Reading a nanobody interface against a Bacteroidota plasmid stabilization system protein

The target is a plasmid stabilization system protein from Bacteroidota, or possibly one domain of it: MYNSEILPFAKKDISEAASWYNSKEKGLGNRFIQAVRNKVMLIRQNPKISSIRYDTVQTAVLDIFPFMIHYTVDDFKKIVIIVGVFHTSLDPGRWTKRK

The starting binder is a nanobody: QVQLVESGGGLVQAEGSLRLSCLVSGDVSSFALVGWYRQAPGKQREFVARIFGDTIIEYADSVRGRFTISKDNSKKTLYLQMGSLQPEDTAVYYCRLIYLEDYWGQGTQVTVSS

This is the structural model for those sequences.
Amino acid sequence: MYNSEILPFAKKDISEAASWYNSKEKGLGNRFIQAVRNKVMLIRQNPKISSIRYDTVQTAVLDIFPFMIHYTVDDFKKIVIIVGVFHTSLDPGRWTKRK
Amino acid sequence: QVQLVESGGGLVQAEGSLRLSCLVSGDVSSFALVGWYRQAPGKQREFVARIFGDTIIEYADSVRGRFTISKDNSKKTLYLQMGSLQPEDTAVYYCRLIYLEDYWGQGTQVTVSS
């Protein structure tokens, strides 16, 4: 099973989405965070669970929420790197502008 | 753009039934966070029922056992089956979708006569 690392921008993505959902319905942001945690666990167990979309970045869709986890895999270090958590309708290029 | 259109409201006698519908149109690939809210005259808007995904359903205590929320993903339609209606259920009923933004319908009036 791979280890995981969540980059600072991805942590901010998660926090902002959770805060927004909590502002709409009490506890909904907590459900969002749990959905992210569950999907990251699946990615750690099976890093090839999704297809590569651009360069080495892969994506995995959350079940309930309209978000995707964007990640890369370091097979040498056996780590998955969470680089962003974006709405499913957003262009992958938006997260690259953060670098 | 995303629009929500409620229908099925009207005047009904106490102990009667109504079925509300909410058609979701526009660029929405999922409506897994949907619900019904209501606002009685002089009161704040209140939660009635909601669905998370396909399996998690929650009701306000005041309607539990009398109302049933459901959805049809293929028709992009949210339903509220209202039974054993009482005058206290008189309100404007709104459907809501929480997706990329927070969307509300214009509402449909339900009036329950005693």
């Amino acid at each position: 099973m791979y280890n995981s690392e969540i980059l600072p921008f991805a942590k901010k993505d998660i926090s902002e989405a959770a805060s927004w959902y909590n502002s709409k319905e009490k506890g909904l942001g907590n459900r969002f965070i749990q959905a992210v945690r569950n999907k990251v666990m699946l990615i750690r167990q099976n890093p090839k669970i999704s297809s590569i979309r651009y360069d080495t970045v892969q994506t995995a869709v959350l079940d309930i929420f309209p978000f995707m986890i964007h990640y890369t895999v370091d097979d040498f270090k056996k780590i998955v790197i969470i680089v962003g958590v974006f709405h499913t309708s957003l262009d992958p290029g938006r997260w690259t502008k953060r670098k | 753009q995303v629009q929500l259109v409620e229908s099925g409201g009207g005047l009904v006698q106490a102990e009667g039934s109504l079925r509300l519908s909410c058609l979701v149109s526009g660029d929405v690939s999922s409506f897994a966070l949907v619900g019904w809210y209501r606002q009685a005259p002089g009161k704040q808007r209140e939660f009635v029922a909601r669905i998370f995904g396909d399996t998690i359903i929650e009701y306000a205590d005041s309607v539990r056992g009398r109302f049933t929320i459901s959805k049809d993903n293929s028709k992009k339609t949210l339903y509220l089956q209202m039974g054993s209606l009482q005058p206290e259920d008189t309100a404007v009923y709104y459907c809501r979708l929480i997706y990329l933004e927070d969307y509300w319908g214009q509402g449909t009036q339900v009036t329950v006569s005693s």

The site includes the target's helical residues W20, Y21, K24, L28 and R31, the loop residue E25, and a largely hydrophobic loop from L62 to P66. Numbering is sequential along each chain and follows no antibody scheme. All structures and binding effects here come from prediction, not from experiment.

What does E58W/Y99M do to the starting nanobody? The design is predicted to bind worse. In CDR2, E58 forms a salt bridge with target R31, while Y99 in CDR3 rests on target P66 and makes a backbone hydrogen bond to target Y21. Tryptophan cannot replace that charge pair, but the variant has no reliable pose, and neither mutation can be blamed alone.

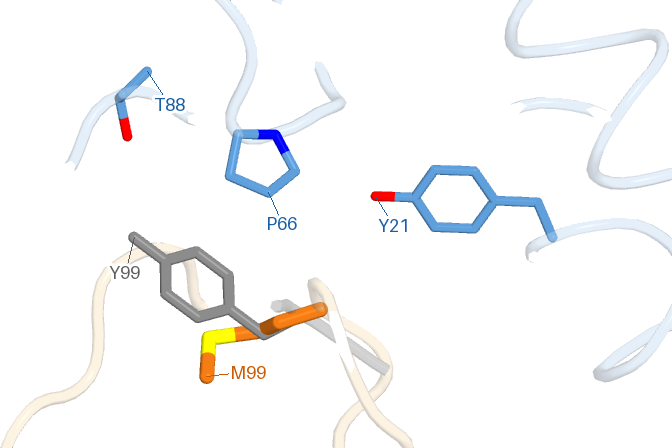
Y99M is overlaid on the earlier pose, with the old side chain gray, the new one orange, and target Y21, P66 and T88 blue. In every panel, a dashed line is a polar contact in that particular model; the discussion ignores those that don't recur across predictions.

Can lysine stand in for arginine in CDR3, as R96K? The swap is computed to be unfavorable. R96 pairs with target E25 and hydrogen bonds to the backbone of target K24. Lysine keeps the charge but may be unable to serve both partners as arginine's branched tip does, although its own contacts remain uncertain.

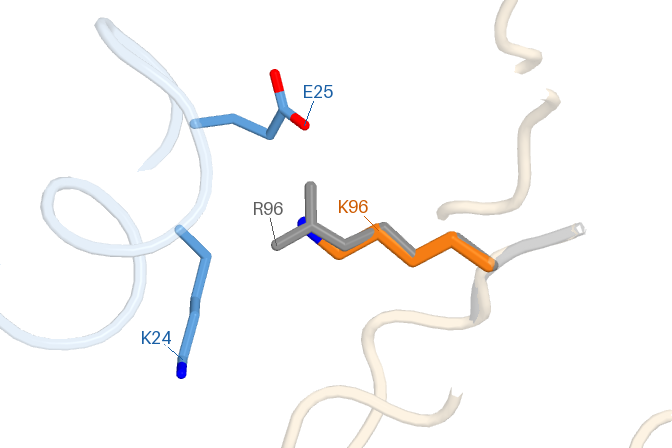
R96K is overlaid on the earlier pose beside target K24 and E25.

How about R50L in CDR2? This mutation is expected to hurt. R50 also forms a salt bridge with target E25, and the leucine variant cannot be placed with confidence. A plausible reason is that leucine offers the acid no polar partner.

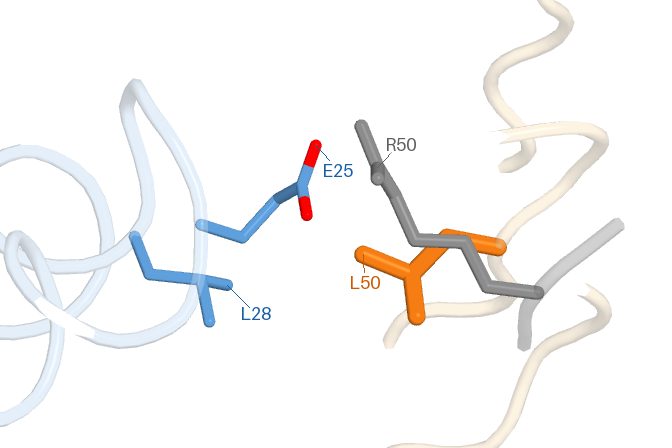
R50L is shown with target E25 and L28.

What follows from L33K/I98L? The pair is predicted to destabilize the complex. L33 in CDR1 lies against target Y21, L28 and F65, and I98 in CDR3 against target W20, Y21 and L28. Burying a lysine in this hydrophobic patch could be costly, as could leucine's different branching, but no dependable structure emerges to tell.

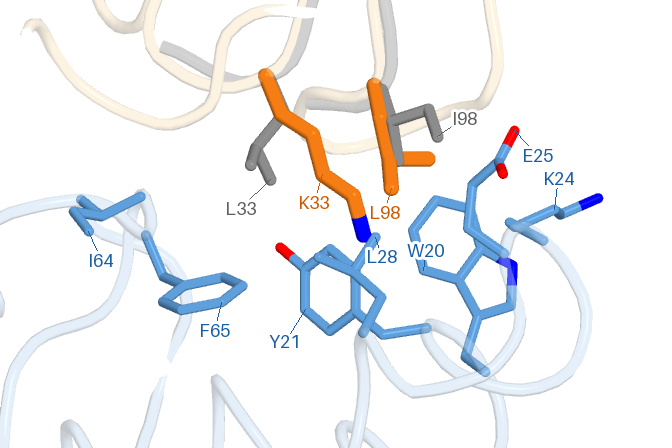
L33K/I98L is overlaid on the earlier pose among target W20, Y21, L28 and F65.

How does E58Q/I98V fare? It is predicted to bind worse than the start. Glutamine removes the charge that pairs with target R31, and valine shortens the side chain touching target W20, Y21 and L28. Either loss could matter, and the variant's position on the target is unresolved.

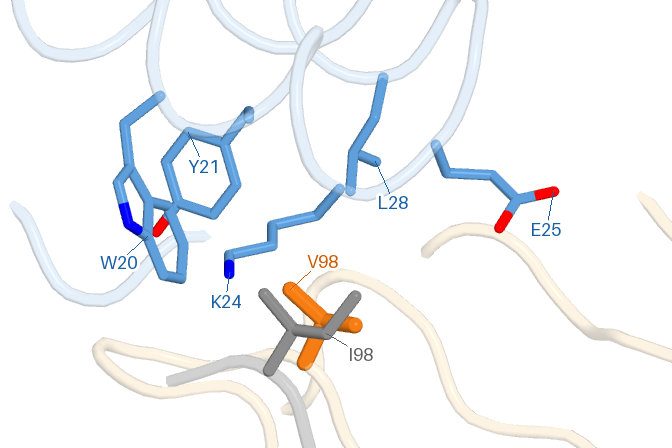
I98V is shown with target W20, Y21, K24, E25 and L28.

Does histidine suit CDR2, as R50H? The change is computed to be unfavorable, with no clear binding arrangement. Histidine is shorter than arginine and mostly uncharged at neutral pH. Together with the leucine result, this suggests that target E25 favors a positive charge on a long side chain here.

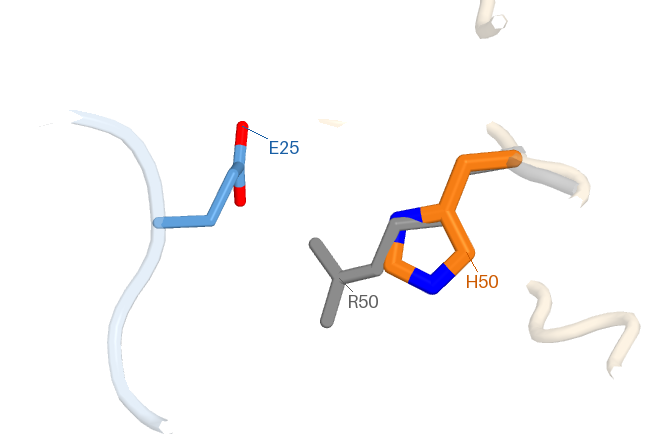
R50H is overlaid on the earlier pose next to target E25.

What happens with S30R/L33F, both in CDR1? This design is predicted to bind better and replaces the start as the best design so far. S30 has no steady partner, whereas R30 hydrogen bonds to the backbone of target D63 and lies along target D63 and I64. F33 keeps leucine's contact with target L28 and trades target Y21 and F65 for E25. Elsewhere, binder A32 picks up target F65, and binder I98 picks up target K24. The longer reach into the target loop may explain the gain, though the mutations are not tested separately.

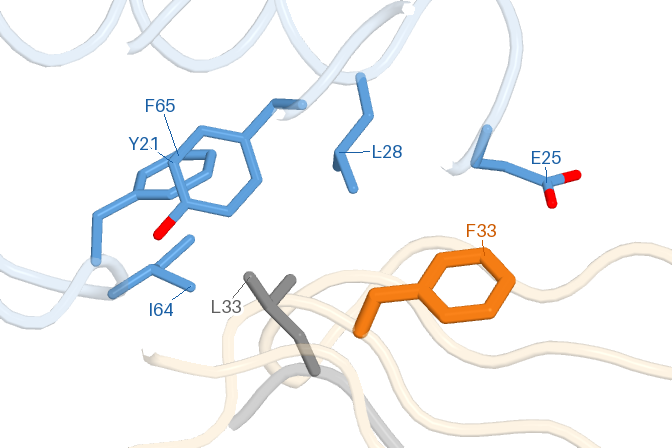
L33F is shown with target Y21, E25, L28, I64 and F65.

On this new background, what does F33N/L100F do? It is expected to hurt. F33 covers target E25 and L28, and L100 in CDR3 touches target P66 and H87. Small, polar asparagine may give up useful packing, or the ring at 100 may fit poorly. The modelled complex is too uncertain to distinguish these ideas.

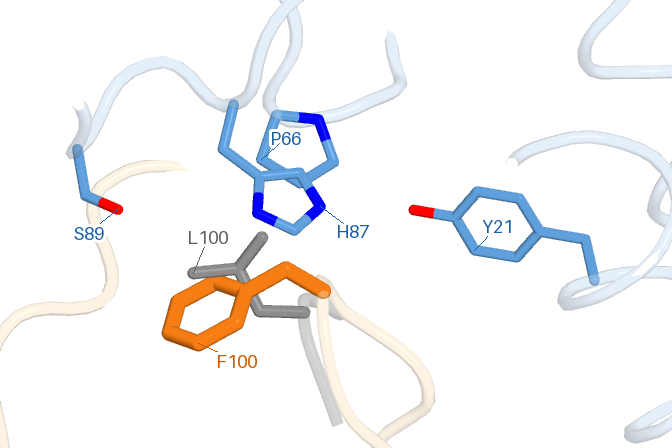
L100F is shown with target Y21, P66, H87 and S89.

And A32Y/Y99R/L100F? The combination is predicted to bind far worse. Beforehand, A32 in CDR1 sits against target F65, Y99 meets target Y21 and P66, and L100 meets target P66 and H87. Added bulk at 32 and 100 could crowd the interface, and 99 gains a charge, but without a trustworthy pose the cause stays open.

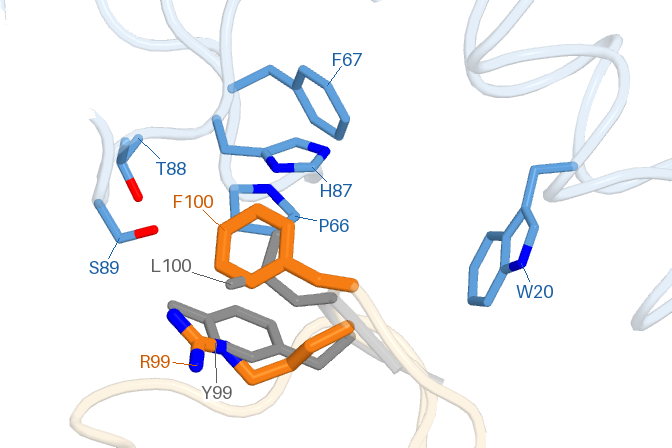
Y99R/L100F is shown with target W20, P66, F67, H87, T88 and S89.

What does Y99N do on its own? It is predicted to stabilize the complex and is carried forward. N99 keeps both the backbone hydrogen bond to target Y21 and the contact with target P66, so neither requires an aromatic ring. Binder R30 now also reaches target F65 and P66, and binder F52 reaches target E25. Since the partners of 99 are unchanged, the benefit may come from how the rest of the nanobody settles.

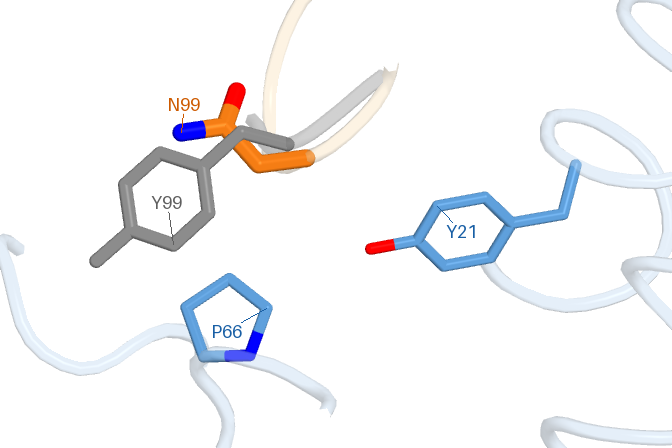
Y99N is shown with target Y21 and P66.

How does CDR2 respond to I56E? The mutation is computed to be favorable and joins the best design so far. I56 merely leans on target R31, whereas E56 forms a salt bridge with it. Matching the arginine's positive charge with an acid is the likely source of the gain.

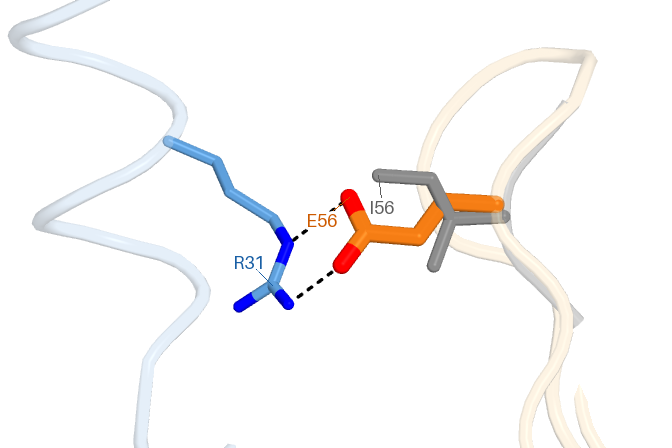
I56E is shown with target R31.

What comes of R30K/A32S/L100A? The design is predicted to bind better, and all three mutations are kept. K30 retains the hydrogen bond to the backbone of target D63, adds one to that of L62, and still lies along target I64, F65 and P66. S32 stays against target F65 and gains a hydrogen bond to the backbone of I64. Loops often leave backbone groups exposed, which may be why these donors suit this stretch. Meanwhile, A100 gives up leucine's packing against target P66, F67 and H87 and only grazes W20, Y21 and P66, while binder D102 gains contact with target W20. Each mutation's share is unknown.

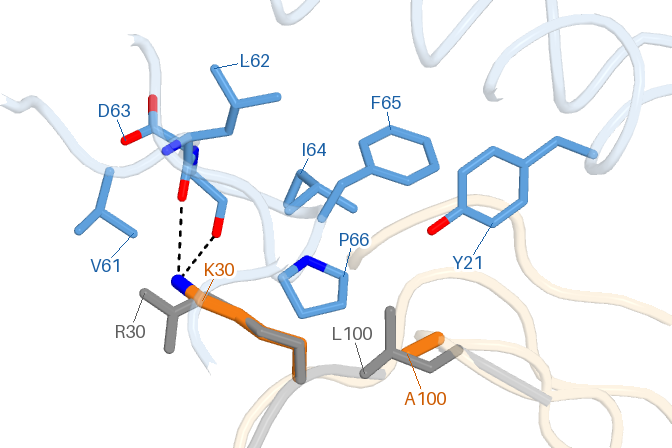
R30K/L100A is shown with target Y21 and the stretch from V61 to P66.

Where does R50K/D102Y lead? It is predicted to destabilize the complex greatly. K50 keeps the salt bridge with target E25 but loses arginine's packing against it. In CDR3, Y102 touches target W20 and K24, as D102 does. Binder F33 loses target L28, and binder F52 loses target E25. These modest shifts do not fully explain so large an effect, and either mutation could be responsible.

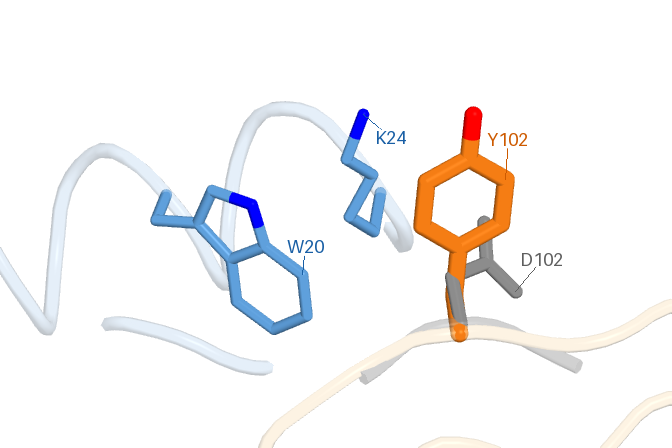
D102Y is shown with target W20 and K24.

Can methionine serve in CDR3, as R96M? The change is computed to be strongly unfavorable, and no credible pose results. Methionine is long but can supply neither the salt bridge to target E25 nor arginine's hydrogen bond to the target K24 backbone. Since lysine also falls short, both the charge and the shape of arginine seem to matter.

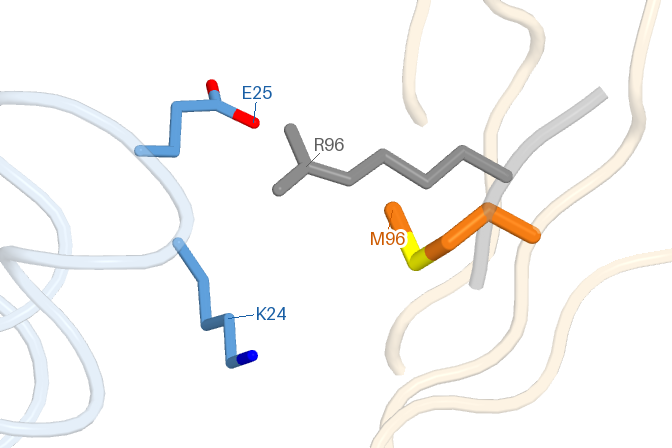
R96M is shown with target K24 and E25.

What about A100N? It is expected to hurt. A100 only brushes the target, whereas N100 touches target H87 and hydrogen bonds to it, so the contacts do not explain the outcome. Stripping water from an amide has a cost, and a new hydrogen bond need not repay it.

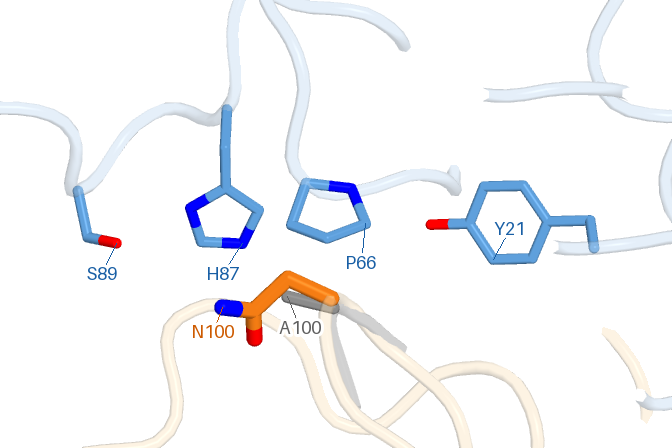
A100N is shown with target Y21, P66, H87 and S89.

How does D102Q compare with the best design so far? It is predicted to bind far worse. D102 sits against target W20 and K24, which Q102 hardly reaches. Binder F52 shifts from target E25 to I64 and F65, and binder S32 loses target F65. Both glutamine and the earlier tyrosine enlarge the side chain and remove a negative charge near target K24. A short acid may therefore be preferred, even though the salt bridge D102 makes with K24 in the starting design is no longer seen.

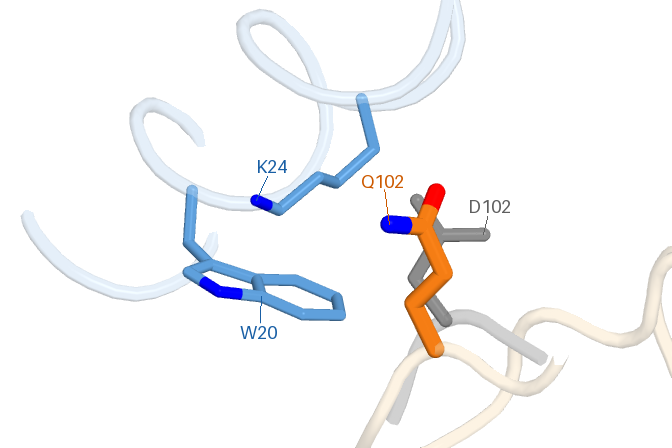
D102Q is shown with target W20 and K24.

The best design overall carries S30K/A32S/L33F/I56E/Y99N/L100A and is predicted to bind far better than the start, with a confidently modelled interface: QVQLVESGGGLVQAEGSLRLSCLVSGDVSKFSFVGWYRQAPGKQREFVARIFGDTEIEYADSVRGRFTISKDNSKKTLYLQMGSLQPEDTAVYYCRLINAEDYWGQGTQVTVSS

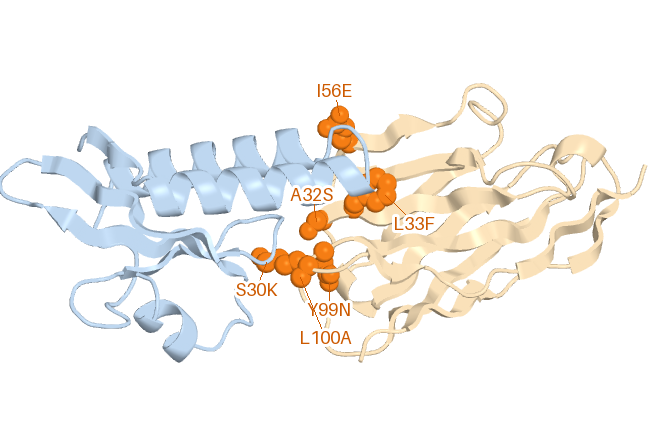
The final complex is shown with the target pale blue, the binder pale orange, and side chains that differ from the start as orange spheres.

What, then, does this target want from a binder? The predictions favor surrounding target E25 with polar partners: arginines at binder positions 50 and 96, plus a hydrogen bond from the untested framework residue Y37. They also favor acids facing the target's basic residues, with glutamate at 56 for R31 and aspartate at 102 near K24. Binder F33, F52 and I98 cover the hydrophobic patch of target W20, Y21 and L28. Along the target loop, the favored design has a long, positive hydrogen bond donor at 30 and a small donor at 32, both reaching the backbone, with asparagine at 99 beside target P66.

The predictions argue against replacing R96 or removing the charge at 50 or 102. More tentatively, because these mutations come only in combinations, they disfavor polar residues at 33, substitutes for I98, and aromatic bulk at 32 or 100. At 100, they prefer a barely engaged alanine to an asparagine that adds a hydrogen bond.